The target is a BTB domain-containing protein from Aspergillus, or possibly one domain of it: MLDYLYRGDYDEHELATEAQRYQDQGPALPKYANAMMHVTANKYAIRGLKDLTEKRLVSNLIHEWNDTNFIQLIQYVYGPRTPANSTLQTIVAQFAARHVSTLREFQSFHEVLKRFPDFMYVFSSEMMERVIQLEKEAL

The starting binder is a 116-residue nanobody: QVQLVESGGGLVQPRGSLRLSCAASGFTISYAIVSWYRQAPGKEREMVSTILPGDIYKNYSDSVKGRFTISRDNAKNTVYLHMNSLKPEDTAVYYCNADTPRGNPWGQGTQVTVSS

Folding the sequences together gives this model.
């Protein structure tokens, strides 16, 4: 966050590395760092930082998809540090619906569905919308 | 087979406006992630704007924010890029791309030329 306040930017990889040391987890991932910065920006009402993190997260999800990393992201985004009904939660649920065919193969995804009822609700709503659209195409 | 066709490019004076169209066939545009890219001569292709299904999220590159608007018309199965306050640096071939369950088609591109 300090880098953004001084230069209007931040380094995803440096922030992810710093977050890893803080949380004692595996290799740092840019999309996890972007989600953490989005929560911080929203908490402190830093509009420019919030917009930057959303853009970078969406780009990572489109271009650098990884199922197991994404499942970890769901747990953070729907965890206690993320405000309910945030744009980030809706984006994550929509990408989960788009990748359900591979995500469903992971036991950890099924555990997330059981443990995070707010995620399950938004994810189900997105899945229903996709089914409706696919049915219209078949007609 | 899924296809995208861009149209609406042309020659325009600085500060002018254009509307590019990205018409989809073989799939429903409303649940696709659709992005506009552009490539100027001798440069790498760059993202211009992205729209998520249900219009829940739209973004723009810094170079076009405030001047360009992305929109979706589900009845016409088309995504638009409304370009205002055009500059010579906006001169490029503009491409649309969709991310769908049935594939990730690209259009063939439409030329936008802003005279200097």
């Amino acid at each position: 966050m300090l880098d953004y306040l001084y230069r209007g930017d931040y380094d995803e990889h440096e922030l992810a590395t710093e977050a890893q040391r803080y949380q004692d987890q595996g290799p740092a991932l840019p999309k996890y760092a972007n989600a953490m910065m989005h929560v911080t920006a929203n908490k402190y009402a830093i509009r420019g930082l919030k917009d930057l993190t959303e853009k970078r997260l969406v780009s990572n999800l489109i271009h650098e998809w990884n199922d197991t990393n994404f499942i970890q992201l769901i747990q953070y985004v729907y965890g206690p540090r993320t405000p309910a009904n945030s744009t980030l939660q809706t984006i994550v649920a929509q990408f989960a619906a788009r990748h359900v065919s591979t995500l469903r193969e992971f036991q950890s995804f099924h555990e997330v569905l059981k443990r995070f009822p707010d995620f399950m609700y938004v994810f189900s709503s997105e899945m229903m919308e996709r089914v409706i659209q696919l049915e219209k195409e078949a007609l | 087979q899924v296809q995208l066709v861009e149209s609406g490019g042309g020659l325009v004076q600085p500060r002018g406006s254009l509307r590019l169209s990205c018409a989809a066939s073989g799939f429903t545009i409303s649940y696709a992630i659709v992005s506009w890219y552009r490539q100027a001569p001798g440069k790498e292709r760059e993202m211009v704007s992205t729209i998520l299904p249900g219009d829940i999220y739209k973004n723009y590159s810094d170079s076009v924010k405030g001047r360009f608007t992305i929109s979706r018309d589900n009845a016409k199965n088309t995504v638009y890029l409304h370009m205002n306050s055009l500059k010579p640096e906006d001169t490029a071939v503009y491409y649309c791309n969709a991310d769908t369950p049935r594939g990730n088609p690209w259009g063939q591109g439409t030329q936008v030329t802003v005279s200097s």

The site is helical, with hydrophobic target residues Val58, Ile62, Ile91 and Phe95 among polar ones such as Lys55, Gln94, Arg98 and Glu137. The nanobody's CDR2 loop lies against Val58, Ile91 and Gln94. CDR1 reaches from Ile62 and Phe95 to Gln133 and Glu137, while CDR3 makes a salt bridge with Arg98 and the framework makes one with Lys55.

All structures and binding effects here are computed, not measured. Residues are numbered sequentially along each chain, without an antibody scheme. Each step mutates the best design so far, called the reference.

## Step 1: Y57E

The binder's Tyr57, in CDR2, rests against target Glu54, Val58 and Ile91 and hydrogen-bonds to the backbone of Lys55. Computationally, the binder carrying Y57E compares very unfavorably with the reference. No reliable pose emerges. Glutamate probably gives up the ring's packing while bringing a negative charge close to target Glu54.

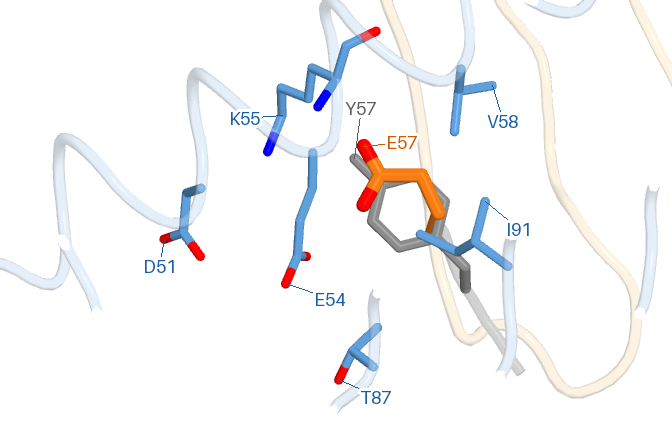
Y57E, with the old side chain in gray, the new one in orange, and target residues including Glu54, Lys55, Val58 and Ile91 in blue. The close-ups each come from a single predicted structure, whose polar contacts are dashed; only those that persist from model to model count as bonds in the text.

## Step 2: T100W

Thr100, in the binder's CDR3, has no consistent partner on the target. Predicted affinity following T100W turns out much lower. The variant cannot be placed with confidence, so contacts offer no explanation, though a bulky indole may be hard to accommodate on this polar stretch.

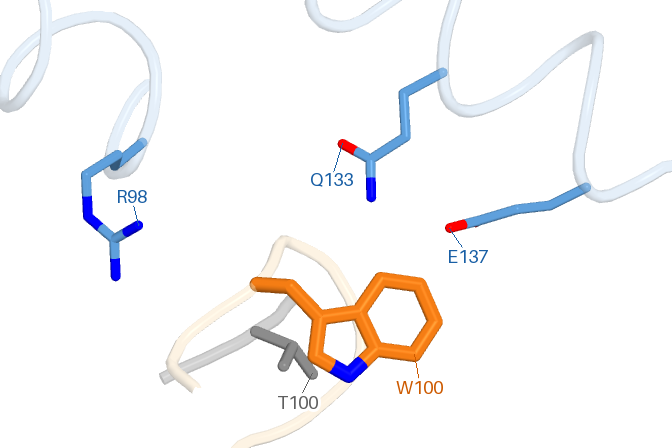
T100W beside target Arg98, Gln133 and Glu137.

## Step 3: F27L

The binder's Phe27, in CDR1, only grazes target Glu137. For F27L, the prediction is binding essentially unchanged from the reference. Leucine grazes the same residue, suggesting that the aromatic ring adds little here. The mutation is not carried forward.

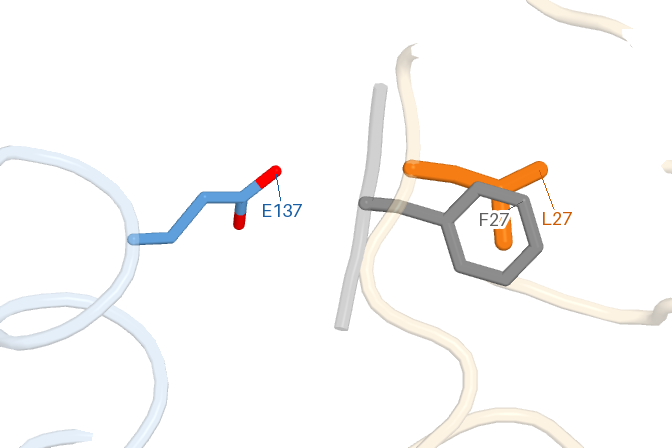
F27L beside target Glu137.

## Step 4: R102G

Arg102, in the binder's CDR3, makes no lasting contact with the target. The R102G variant is computed to bind less favorably than the reference. Glycine makes no lasting contact either, but others shift: binder Pro101 gains target Arg130 and Leu134, while binder Ile33 loses target Ile62 and binder Tyr57 loses target Ile91. A more flexible loop may change how the whole nanobody sits.

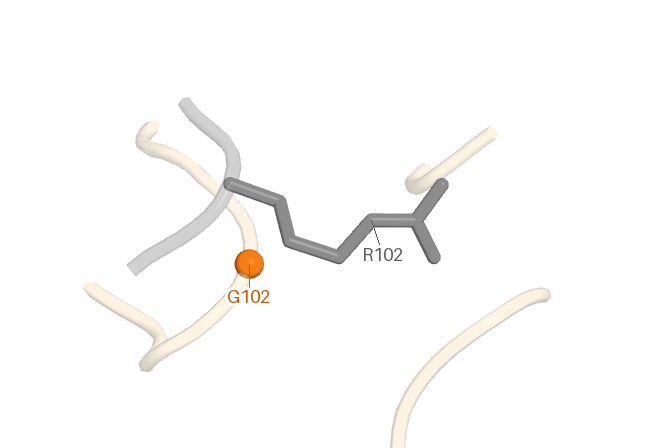
R102G, with no target residue near enough to be drawn.

## Step 5: L52M

The binder's Leu52, in CDR2, leans on target Ile91. Modelled affinity after L52M comes out lower, and the variant has no dependable pose. Both side chains are hydrophobic, so shape may be what matters, with branched leucine fitting better than the longer, more flexible methionine.

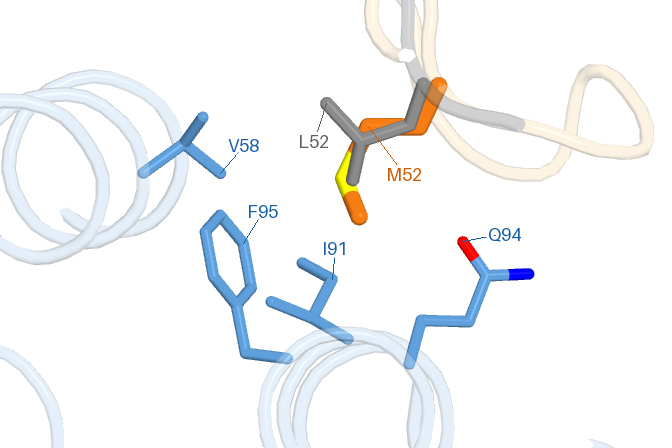
L52M among target Val58, Ile91, Gln94 and Phe95.

## Step 6: P101S

Pro101, in the binder's CDR3, just brushes target Arg130. With P101S, predicted binding is greatly weakened relative to the reference. No convincing pose is found. Losing so light a contact hardly explains this, but a small polar serine may both loosen the loop and remove useful nonpolar surface.

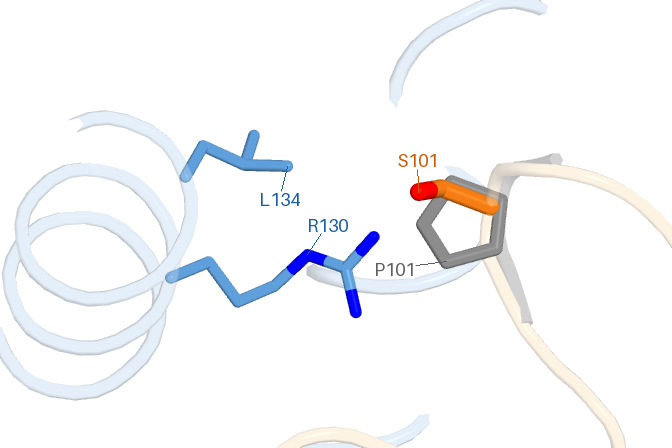
P101S laid onto the earlier design's pose, beside target Arg130 and Leu134.

## Step 7: P53T

The binder's Pro53, in CDR2, sits against target Gln94 and hydrogen-bonds to it through the backbone. Computationally, P53T binds far less favorably than the reference, with no trustworthy pose. The proline ring plausibly holds the turn in a shape that presents its backbone to the target.

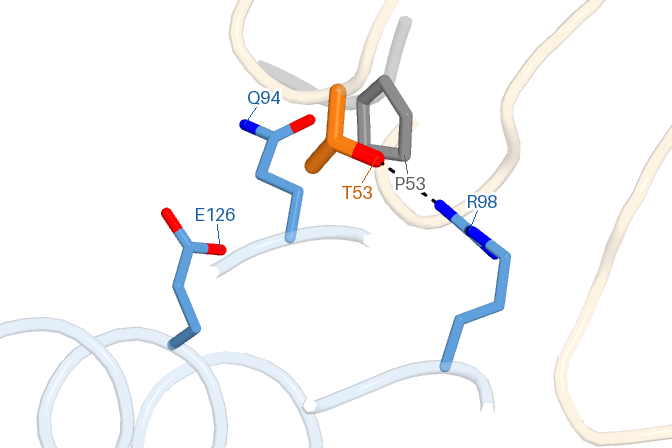
P53T near target Gln94, Arg98 and Glu126.

## Step 8: T100R and P101I

Two CDR3 neighbors in the binder change together: Thr100, which lacks a regular partner, and Pro101, which skims target Arg130. Predicted affinity following T100R and P101I turns out higher, and this design becomes the reference.

Arg100 forms a salt bridge with target Glu137, while Ile101 packs against target Arg130, Gln133 and Leu134. Binder Thr28 loses its packing and backbone hydrogen bond with Glu137. The new charge pair and nonpolar contact seem to outweigh that loss, though neither mutation can be credited alone.

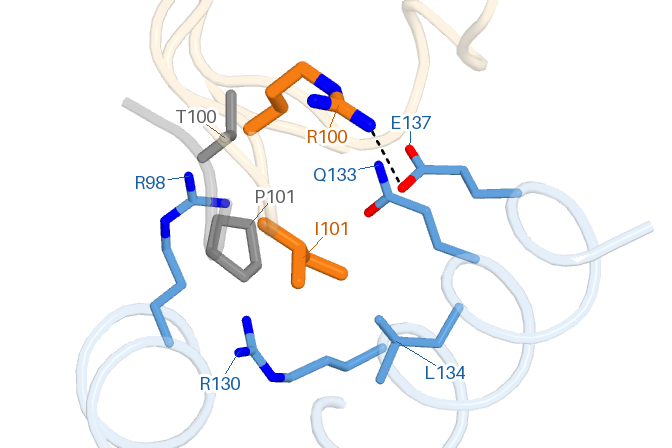
T100R and P101I with target Arg98, Arg130, Gln133, Leu134 and Glu137.

## Step 9: F27I and Y57K

Binder Phe27 now rests on target Glu137, and binder Tyr57 still engages target Glu54, Val58, Ile91 and the Lys55 backbone. For F27I with Y57K, the prediction is weaker binding than the reference.

Ile27 keeps the Glu137 contact. Lys57 forms a salt bridge with Glu54 but loses the tyrosine's other partners. Elsewhere, binder Thr28 and Leu52 gain contacts, and binder Asp99 loses a backbone hydrogen bond to target Arg98. An exposed charge pair may be a poor trade for the ring, although the two mutations are not separated.

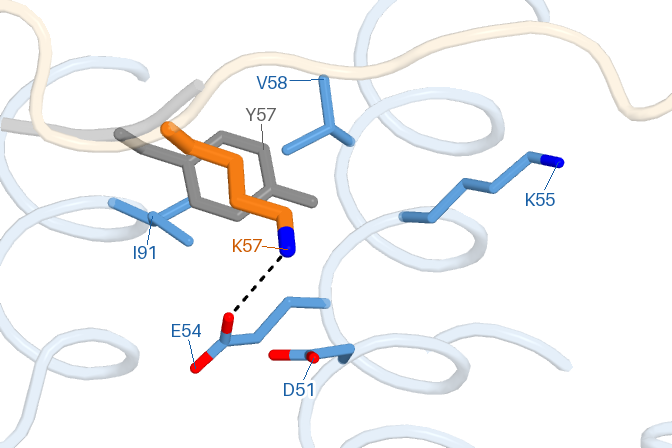
Y57K near target Glu54, Lys55, Val58 and Ile91.

## Step 10: R102L

In this reference, the binder's Arg102 lightly touches target Leu134. The binder carrying R102L is computed to bind much less favorably, and its placement is uncertain. Direct contacts do not explain why both glycine and leucine do worse here. Arginine may support the loop's shape or the overall charge balance.

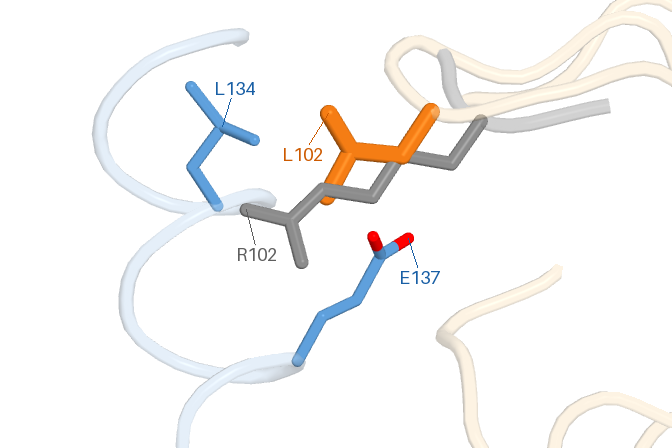
R102L beside target Leu134 and Glu137.

## Step 11: R100W and I101L

Binder Arg100 pairs with target Glu137, and binder Ile101 lies against target Arg130, Gln133 and Leu134. Expected affinity after R100W and I101L is lower. Trp100 only grazes target Arg98, and Leu101 scarcely reaches Arg130. The salt bridge and close packing disappear together, so either loss could be responsible.

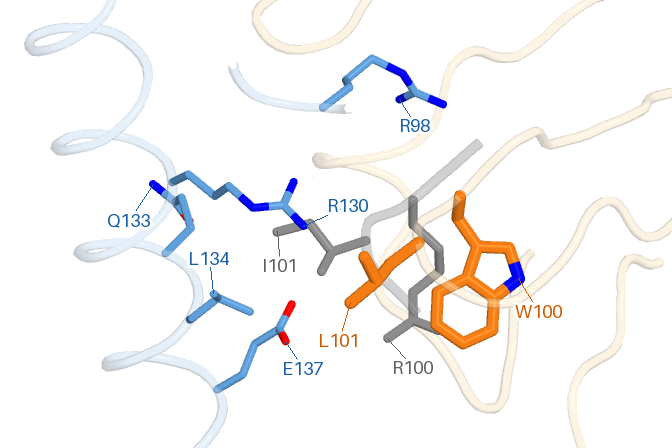
R100W and I101L with target Arg98, Arg130, Gln133, Leu134 and Glu137.

## Step 12: Y57F

Y57F removes the hydroxyl from binder Tyr57, which contacts target Glu54, Val58 and Ile91 and hydrogen-bonds to the Lys55 backbone. Predicted binding is weakened relative to the reference.

Phenylalanine packs against Glu54, Lys55 and Val58, and binder Leu52 picks up Val58 too, but the hydrogen bond and the ring's contact with Ile91 are gone. The hydroxyl therefore appears to matter, perhaps by holding the ring in position.

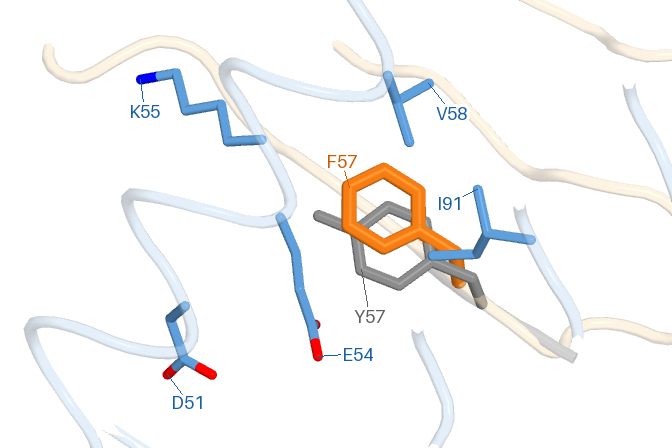
Y57F among target Glu54, Lys55, Val58 and Ile91.

## Step 13: I33Q

The binder's Ile33, in CDR1, nestles against target Phe95 and Arg98. Computationally, I33Q compares very poorly with the reference and yields no reliable pose. A polar amide is probably ill suited to a surface formed by an aromatic ring and the hydrocarbon stem of an arginine.

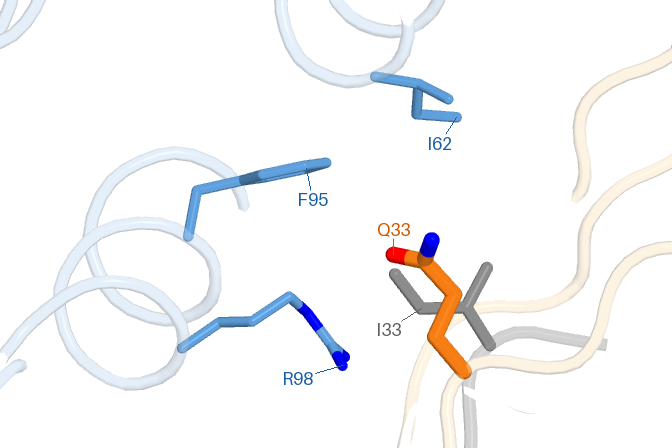
I33Q beside target Ile62, Phe95 and Arg98.

## Step 14: G54R

Gly54, in the binder's CDR2, has no persistent target contact. Predicted affinity following G54R turns out higher, and the mutation joins the reference.

Arg54 makes a salt bridge with target Glu126 and packs against target Glu129. Binder Tyr31 gains a backbone hydrogen bond to target Arg98 and binder Leu52 meets target Val58, while binder Ile101 loses target Leu134. The likely benefit is a long, positive side chain reaching an acidic patch that glycine leaves unused.

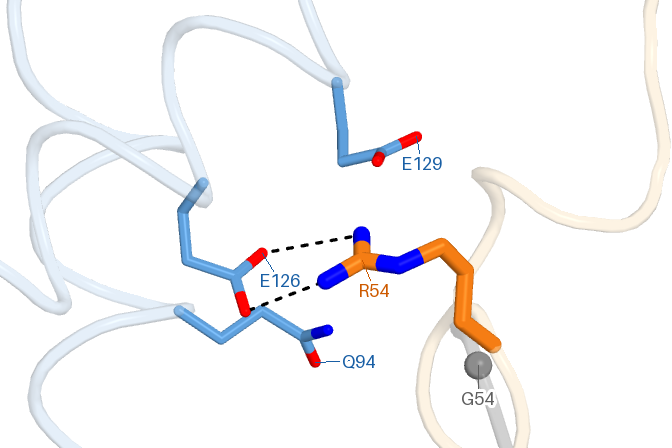
G54R with target Gln94, Glu126 and Glu129.

## Step 15: Y57N and I101L

Binder Tyr57 retains its contacts with target Glu54, Lys55, Val58 and Ile91, while binder Ile101 rests on target Arg130. For Y57N with I101L, the prediction is binding far weaker than the reference. There is no dependable pose to inspect. Asparagine is probably too short and polar to replace tyrosine, but the leucine may contribute as well.

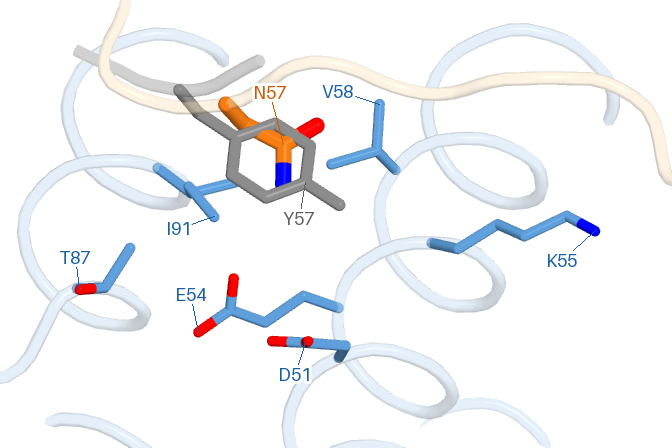
Y57N near target Glu54, Lys55, Val58 and Ile91.

## Step 16: N59D and R100Y

The binder's Asn59, in CDR2, brushes target Lys55, and its Arg100 pairs with target Glu137. The variant carrying N59D and R100Y is computed to bind less favorably than the reference.

Asp59 gains a salt bridge with Lys55, but the binder's framework loses those from Asp62 to target Lys55 and from Lys65 to target Asp51. Tyr100 merely skims target Arg98, Gln133 and Glu137. Despite added packing by binder Ile56 and Ile101, the lost charge pairs probably dominate, with each mutation's share unknown.

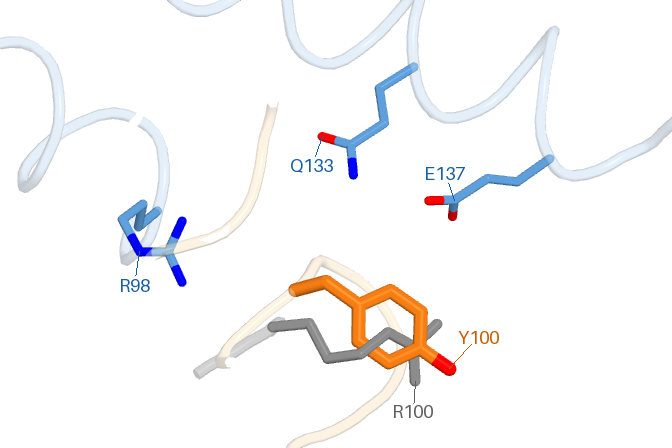
R100Y beside target Arg98, Gln133 and Glu137.

## Step 17: D99M

Asp99, in the binder's CDR3, holds target Arg98 through a salt bridge and a backbone hydrogen bond. Modelled affinity after D99M comes out higher, making this the new reference.

Met99 gives up both polar links and packs against target Ile62, Phe95 and Arg98. Binder Thr28, Tyr31 and Ile33 gain packing, though Ile33 loses target Ile62 and binder Leu52 loses target Val58 and Phe95. Covering this hydrophobic patch seems to be worth more than the salt bridge, perhaps because aspartate is costly to strip of water.

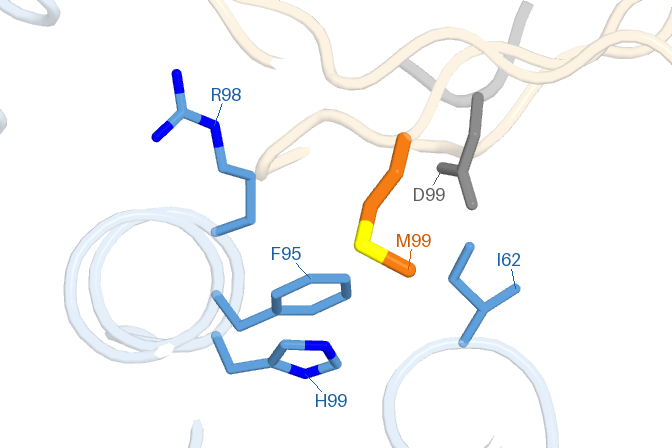
D99M among target Ile62, Phe95, Arg98 and His99.

## Step 18: I101L

The binder's Ile101 now fits against target Arg98, Val100 and Arg130. With I101L alone, predicted binding is weakened relative to the reference.

Leucine makes only glancing contact with those residues and with target Ala97 and Leu134. Binder Tyr31 trades its packing on Arg98 and Arg130 for a backbone hydrogen bond to Arg130, and binder Ile33 loses target Gln94. Since the two side chains are isomers, isoleucine's branch near the backbone probably gives the closer fit.

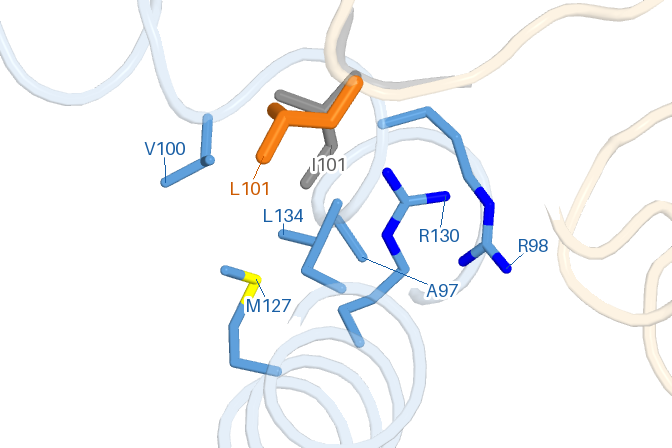
I101L among target Ala97, Arg98, Val100, Arg130 and Leu134.

## What this target wants

The best design carries G54R, D99M, T100R and P101I: QVQLVESGGGLVQPRGSLRLSCAASGFTISYAIVSWYRQAPGKEREMVSTILPRDIYKNYSDSVKGRFTISRDNAKNTVYLHMNSLKPEDTAVYYCNAMRIRGNPWGQGTQVTVSS

It is predicted to bind far better than the starting nanobody, with moderate confidence in the modelled interface.

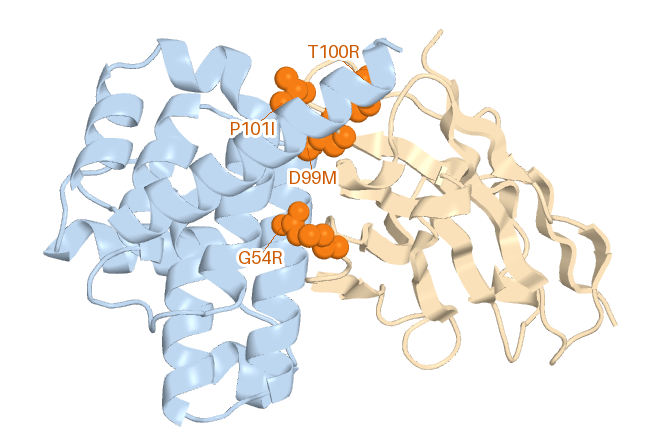
The final complex, with the target in pale blue, the binder in pale orange and side chains that differ from the start as orange spheres.

The predictions favor well-fitted nonpolar side chains over target Val58, Ile62, Ile91 and Phe95, supplied by the binder's Ile33, Leu52, Tyr57 and Met99. At binder position 57 they prefer tyrosine even to phenylalanine, although its hydrogen bond to the target's Lys55 backbone is not evident in the final model. They also favor binder Pro53 against target Gln94, and binder Ile101 against target Arg98, Val100 and Arg130.

Around that center, they favor complementary charges: binder Arg54 with target Glu126, binder Arg100 with target Glu137, and framework Asp62 and Lys65 with target Lys55 and Asp51, respectively. Binder Arg102 is worth keeping too, for reasons its contacts do not reveal.

On the binder, the predictions argue against polar replacements for Ile33, Pro53 or Tyr57, aromatic residues at position 100, and serine at 101. Even conservative swaps such as L52M and I101L lower predicted affinity, so shape appears to matter alongside hydrophobicity. A new salt bridge looks most useful where it adds to the interface without displacing good packing or existing charge pairs.